The target is a DUF4358 domain-containing protein from Bacillota.

Target sequence: MLKAVEQPKLMEMGADQFKESYGIDTSLLSEYTVRMPLMNVKTNEIAIFKVKDAKKIDTVKKGIVKRAEAVQKQFETYLPDQYENAKNYKIVVKGNYVLFLISESASDLEKAFTAAFDKK

Starting minibinder: PSARIRRLLEALIRLYYRFDDPEVREAARRFERAVREGRSMYEIALLLRKAIQAAMDAITRTGKREYRRIGREIRRKHLELAAEVEREQ

All structures and binding changes here are computed predictions, not measurements.

Would the binder bind better or worse after the swaps Y42Q and R49A?

Prediction: Neither, it should be similar. On the binder's third helix, Y42 touches target M11 and M36 and hydrogen-bonds to the G14 backbone, while glutamine reaches only L38. R49 lies against target M36 and hydrogen-bonds to N40 and the P37 and L38 backbone; alanine merely touches N40. Binder M56 gains target T77, but the contacts hardly explain why the losses cost so little. The starting design remains the current lead.

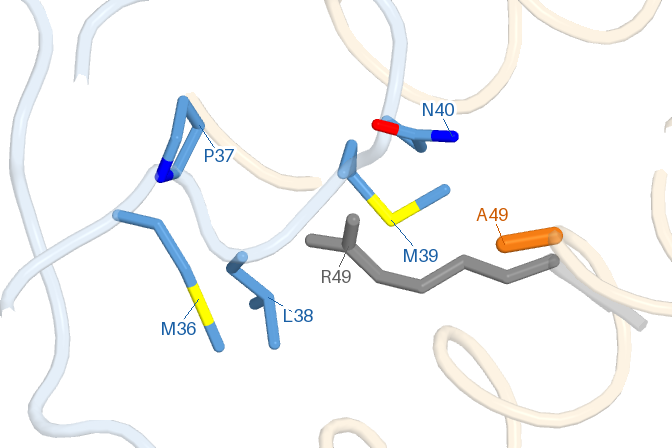
R49A beside target M36, P37, L38 and N40, with the old side chain gray, the new one orange and target residues blue. Throughout, dashed lines are the polar contacts of just the one model drawn; the text counts only contacts that most of the models share.

Does the variant with Y42N, A45L and L81D show enhanced affinity over the current lead?

Prediction: No, greatly diminished, and its placement on the target is uncertain. The swaps remove the ring at 42, enlarge the alanine facing target L38, and put a charge where the fourth helix meets the greasy target M39. Any of these could be responsible.

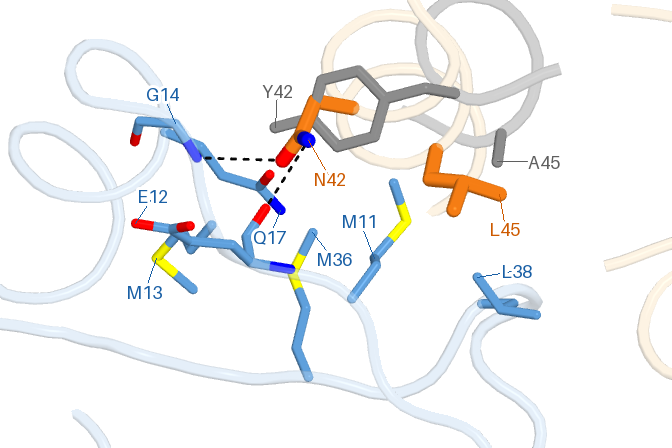
Y42N and A45L near target M11, G14, M36 and L38.

If L79P, L81R and A82L were adopted, would they be worth keeping?

Prediction: No, binding declines sharply, with no reliable docking. These fourth-helix positions make nonpolar contacts with target M39, V41 and L79. Proline may disrupt the helix, arginine adds charge, and leucine may not fit where alanine does.

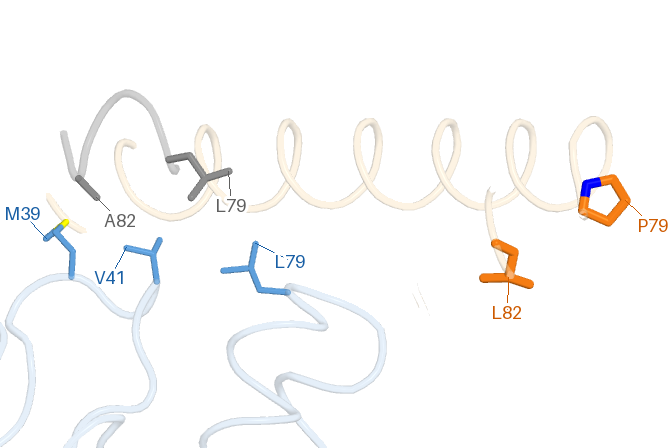
A82L and L79P, laid onto the earlier design's pose, near target M39, V41 and L79.

Is the variant with Y42R and A82Q likely to gain or lose affinity?

Prediction: Likely to lose it. Binder Y42 and A82 both rest against target methionines, which may suit charged or polar replacements poorly. The variant's position is too uncertain to trace new contacts.

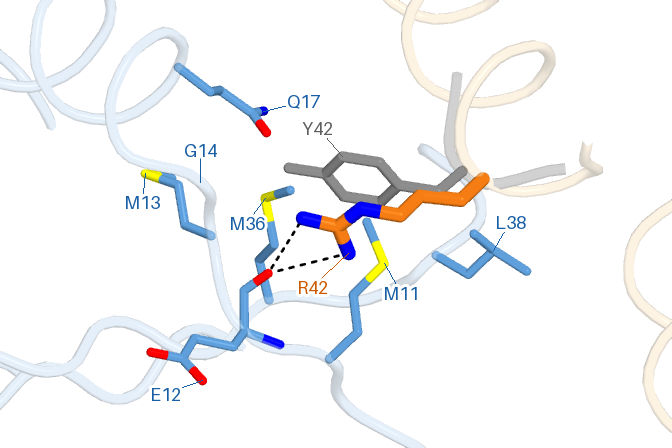
Y42R near target M11, G14 and M36.

Does the variant with R49L and H78E outperform the current lead at binding?

Prediction: No, it underperforms. Leucine touches target N40 but cannot make arginine's hydrogen bonds. Glutamate keeps histidine's contact with target V41 and its bond to Y78, but loses N40. New hydrogen bonds from binder Y42 to target Q17, and from the binder's A45 backbone to target N40, apparently do not compensate.

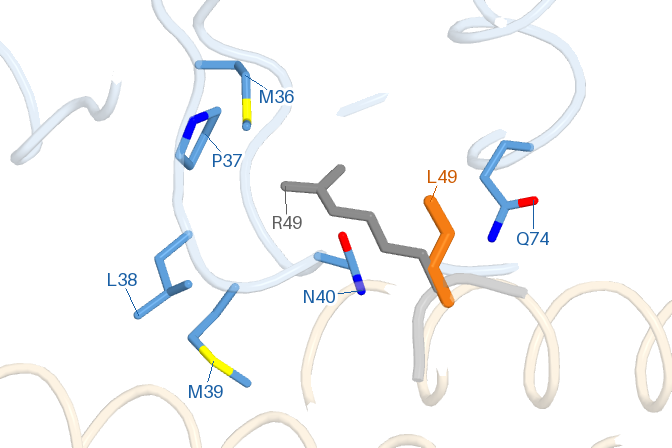
R49L beside target M36, P37, L38 and N40.

Would the binder bind better or worse after Y42F, R49K and Q53A?

Prediction: Worse, apparently. Phenylalanine touches target M36 and L38 but lacks the hydroxyl to bond with G14. Lysine meets target N40 and Q74 without arginine's hydrogen bonds, and sits near the similarly charged target R67. Alanine gives up only a faint contact with target Q74.

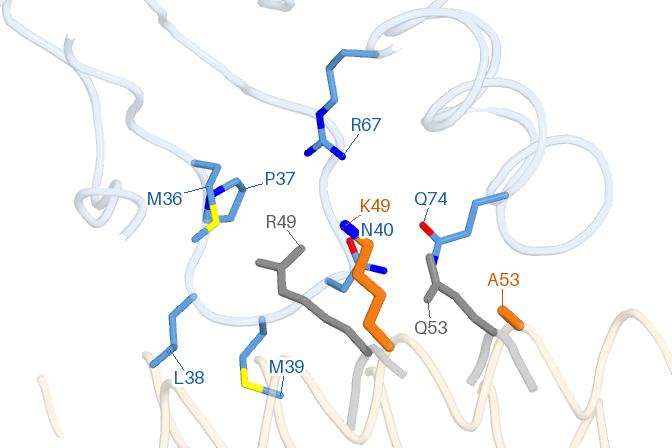
R49K and Q53A near target N40, R67 and Q74.

Does the R49D variant show enhanced affinity over the current lead?

Prediction: Yes, enhanced. Aspartate gives up the target's M36 and backbone contacts but hydrogen-bonds to N40 and Q74. Binder Y42 gains a bond to target Q17 and contact with L38, while binder Q53 settles against target Q74. A shorter side chain without positive charge may let the helix seat better. This variant becomes the current lead.

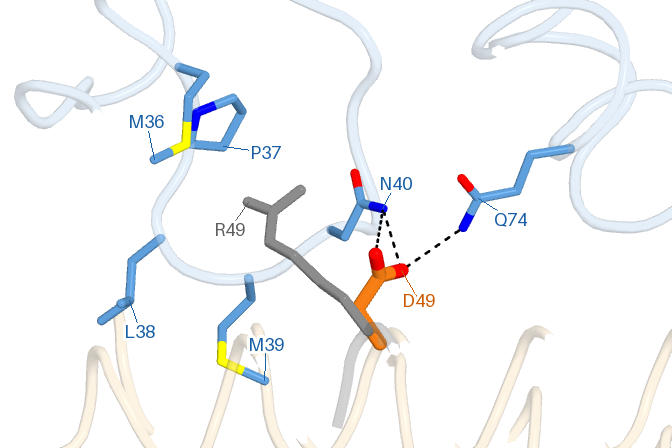
R49D beside target L38, N40 and Q74.

If A27Q and I52V were added, would they be worth keeping?

Prediction: Yes, binding improves, and both are carried forward. Position 27, on the second helix, makes no lasting target contact either way. Valine lies against target Y78 just as isoleucine does, with one carbon fewer. The contacts do not reveal which swap helps, or why.

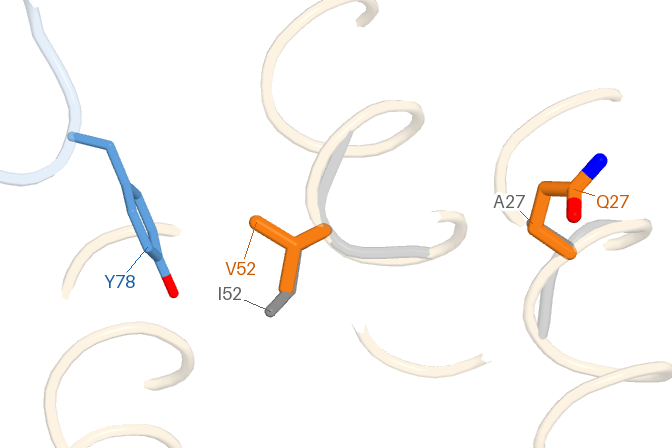
I52V and A27Q, shown with target Y78.

Is the variant with D49R and E66R likely to gain or lose affinity?

Prediction: Likely to lose a great deal. Arginine at 49 recovers target M36 and the P37 backbone bond, but drops Q74 and lies near the positive target R67. Binder Y42 also loses target Q17 and L38. This fits arginine being a poor match here, though E66R, away from the interface, adds positive charge too and may contribute.

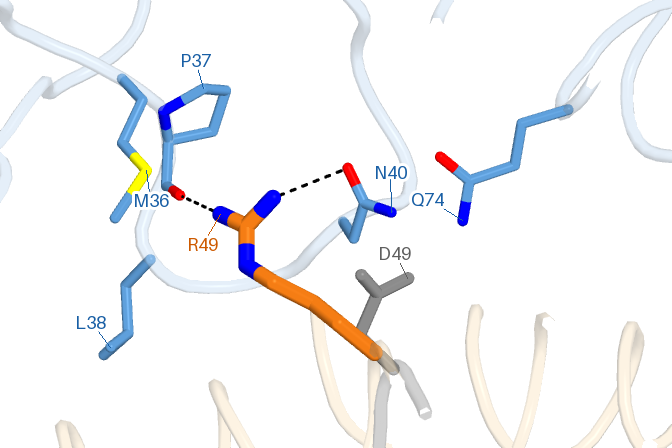
D49R beside target M36, P37, N40 and Q74.

Does the R75V variant outperform the current lead at binding?

Prediction: No, it underperforms badly. From the fourth helix, R75 lies along target Y78 and L79 and hydrogen-bonds to the Y78 backbone. Valine keeps only the contact with Y78, and binder M56 loses target T77. As this step has a single swap, it suggests that arginine's reach and hydrogen-bonding tip both matter.

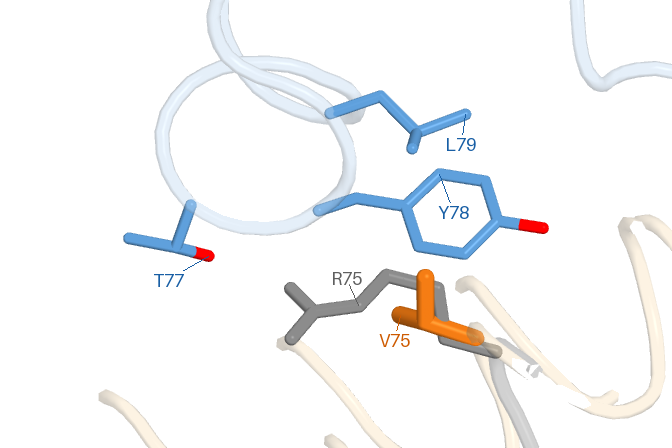
R75V beside target T77, Y78 and L79.

Would the binder bind better or worse after L48Y, R75I and E86S?

Prediction: Much worse, with no dependable placement. Binder L48 and E86 only graze target M39 and K9, respectively. Isoleucine, like valine, cannot supply R75's hydrogen bond, making it the likeliest cause, though the swaps are not separated.

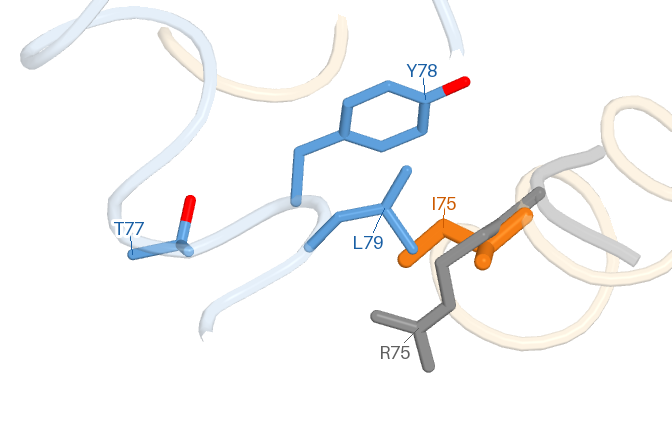
R75I near target T77, Y78 and L79.

Does the variant with L46F and I74V show enhanced affinity over the current lead?

Prediction: No, diminished. Phenylalanine meets target Q17 as leucine does, and position 74 brushes target Y78 with either side chain. These unchanged contacts leave the decline unexplained.

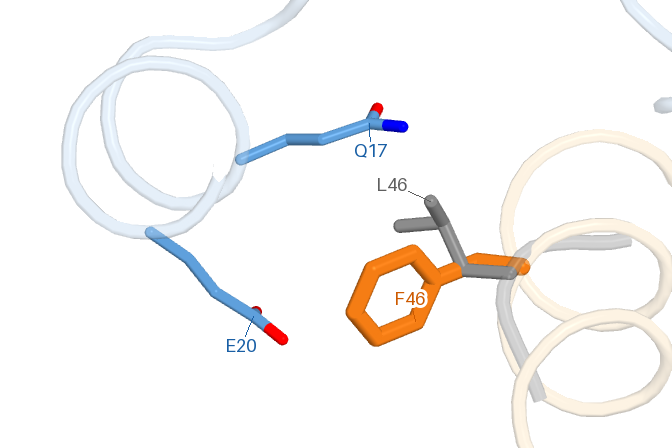
L46F beside target Q17 and E20.

If Y16F, D49A and Q89S were adopted, would they be worth keeping?

Prediction: Yes, binding improves, and all three join the current lead. Position 16, on the first helix, stays off the interface. Alanine still touches target N40 without aspartate's hydrogen bonds, while the terminal serine turns a simple contact with target K9 into a hydrogen bond. Binder A82 loses target V41, and binder V85 loses target M39. No swap can be credited alone, but hydrogen bonds from 49 appear dispensable.

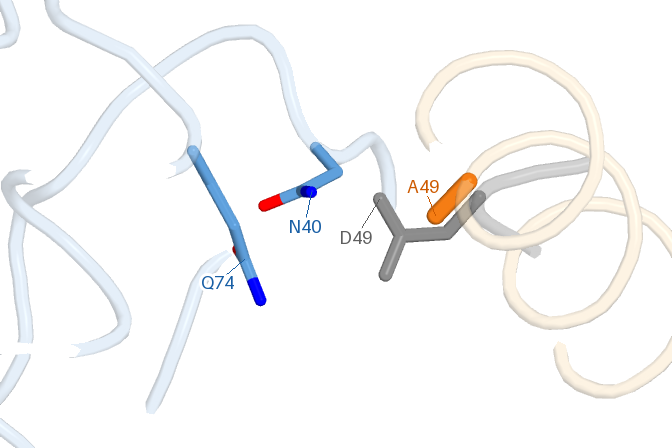
D49A beside target N40 and Q74.

Is the variant with A45Y and L46H likely to gain or lose affinity?

Prediction: Likely to lose it. Tyrosine extends alanine's contact with target L38 to M39, and histidine still meets target Q17. However, binder Y42 loses target M11 and L38, so the added bulk may displace it.

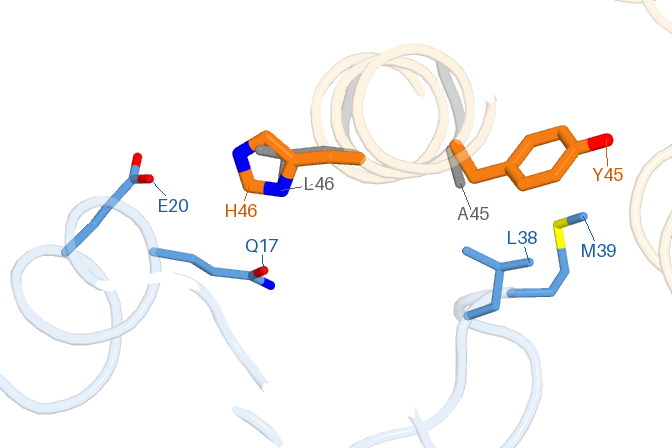
A45Y and L46H near target Q17, E20, L38 and M39.

Does the variant with A49S, R75H and L81F outperform the current lead at binding?

Prediction: No, it falls far short and cannot be docked with confidence. Serine adds a hydroxyl near target N40, and phenylalanine adds bulk near target M39. Histidine is probably too short to reproduce arginine's bond to the target's Y78 backbone.

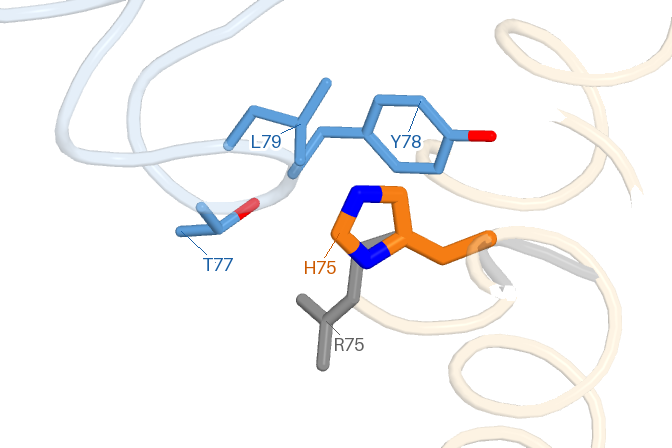
R75H, laid onto the earlier design's pose, near target T77, Y78 and L79.

Would the binder bind better or worse after L46F, A49T and S89D?

Prediction: Worse, apparently. Positions 46 and 49 keep their contacts with target Q17 and N40, and aspartate replaces serine's hydrogen bond to target K9 with a salt bridge. The contacts offer no clear cause, although L46F also appears in an earlier unfavorable step.

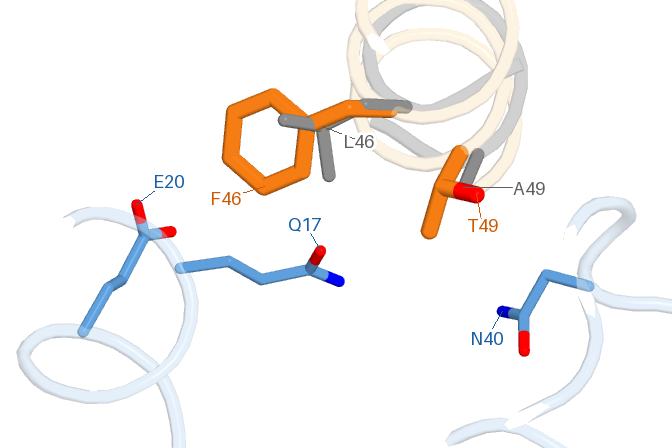
L46F and A49T near target Q17, E20 and N40.

Does the variant with Y42F, H78P and L81M show enhanced affinity over the current lead?

Prediction: No, greatly diminished, and the binding arrangement is uncertain. Phenylalanine cannot make tyrosine's hydrogen bonds to target G14 and Q17. Proline removes the histidine that bonds to target Y78 and may kink the fourth helix. Methionine facing target M39 looks the mildest change.

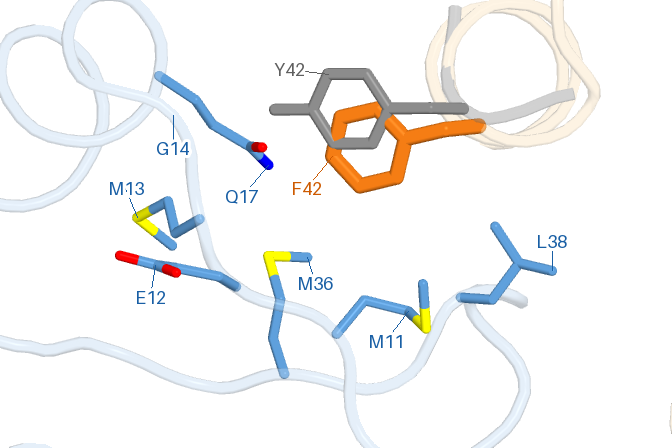
Y42F near target M11, G14, Q17 and L38.

If A45M and V52T were adopted, would they be worth keeping?

Prediction: No, binding declines steeply. Methionine reaches target L38 and M39, and binder H78 and V85 gain target N40 and M39, respectively. Yet binder Y42 again loses target L38, hinting at crowding. Threonine keeps valine's contact with target Y78, but its hydroxyl may suit that ring poorly.

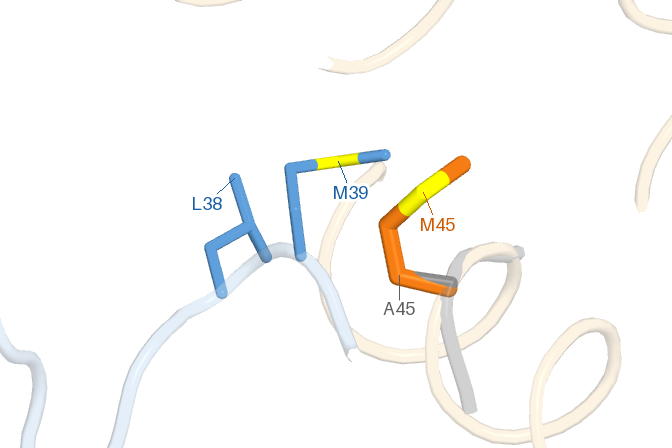
A45M beside target L38 and M39.

Is the variant with A45V, Q53N and R75Y likely to gain or lose affinity?

Prediction: Likely to lose heavily, with no trustworthy docking. Valine adds bulk beside target L38, asparagine shortens a side chain that only skims target Q74, and tyrosine replaces the arginine bonded to the target's Y78 backbone. That last swap is the main suspect, given R75V.

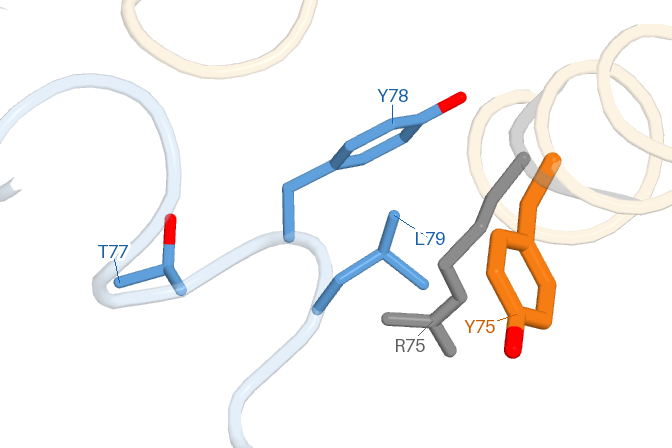
R75Y near target T77, Y78 and L79.

The best design overall carries Y16F, A27Q, R49A, I52V and Q89S. It is predicted to bind far better than the starting design, through a confidently modelled interface.

Final sequence: PSARIRRLLEALIRLFYRFDDPEVREQARRFERAVREGRSMYEIALLLAKAVQAAMDAITRTGKREYRRIGREIRRKHLELAAEVERES

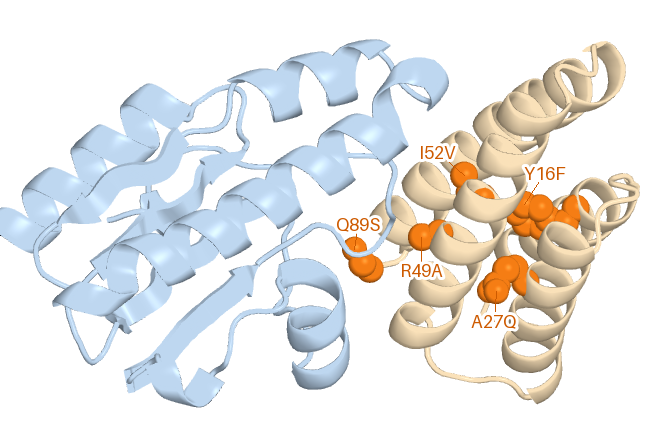
The final complex, with the target pale blue, the binder pale orange and side chains that differ from the start as orange spheres.

What does this target want from a binder?

The predictions favor two helices laid across its L38 to V41 loop and its Y78 and L79. The best-supported requirement is arginine at binder position 75, bonded to the target's Y78 backbone. Tyrosine at 42 combines nonpolar contact with bonds to target G14 and Q17, though it is never changed alone and one variant without it holds level. Position 49 appears to prefer alanine or aspartate to a long, positive side chain, and 45 does best as alanine.

The favored design also keeps binder V52 and M56 against target Y78, and binder L79, L81 and A82 over the patch formed by target M39, V41 and L79. Binder L46 meets target Q17, while binder K50, H78 and S89 make polar links to target E20, Y78 and K9, respectively.

Mostly on evidence from combined swaps, the predictions discourage bulk at 45, rings at 46, prolines in the fourth helix, and charged or polar groups at 81 and 82. Extra contacts alone do not ensure better predicted binding.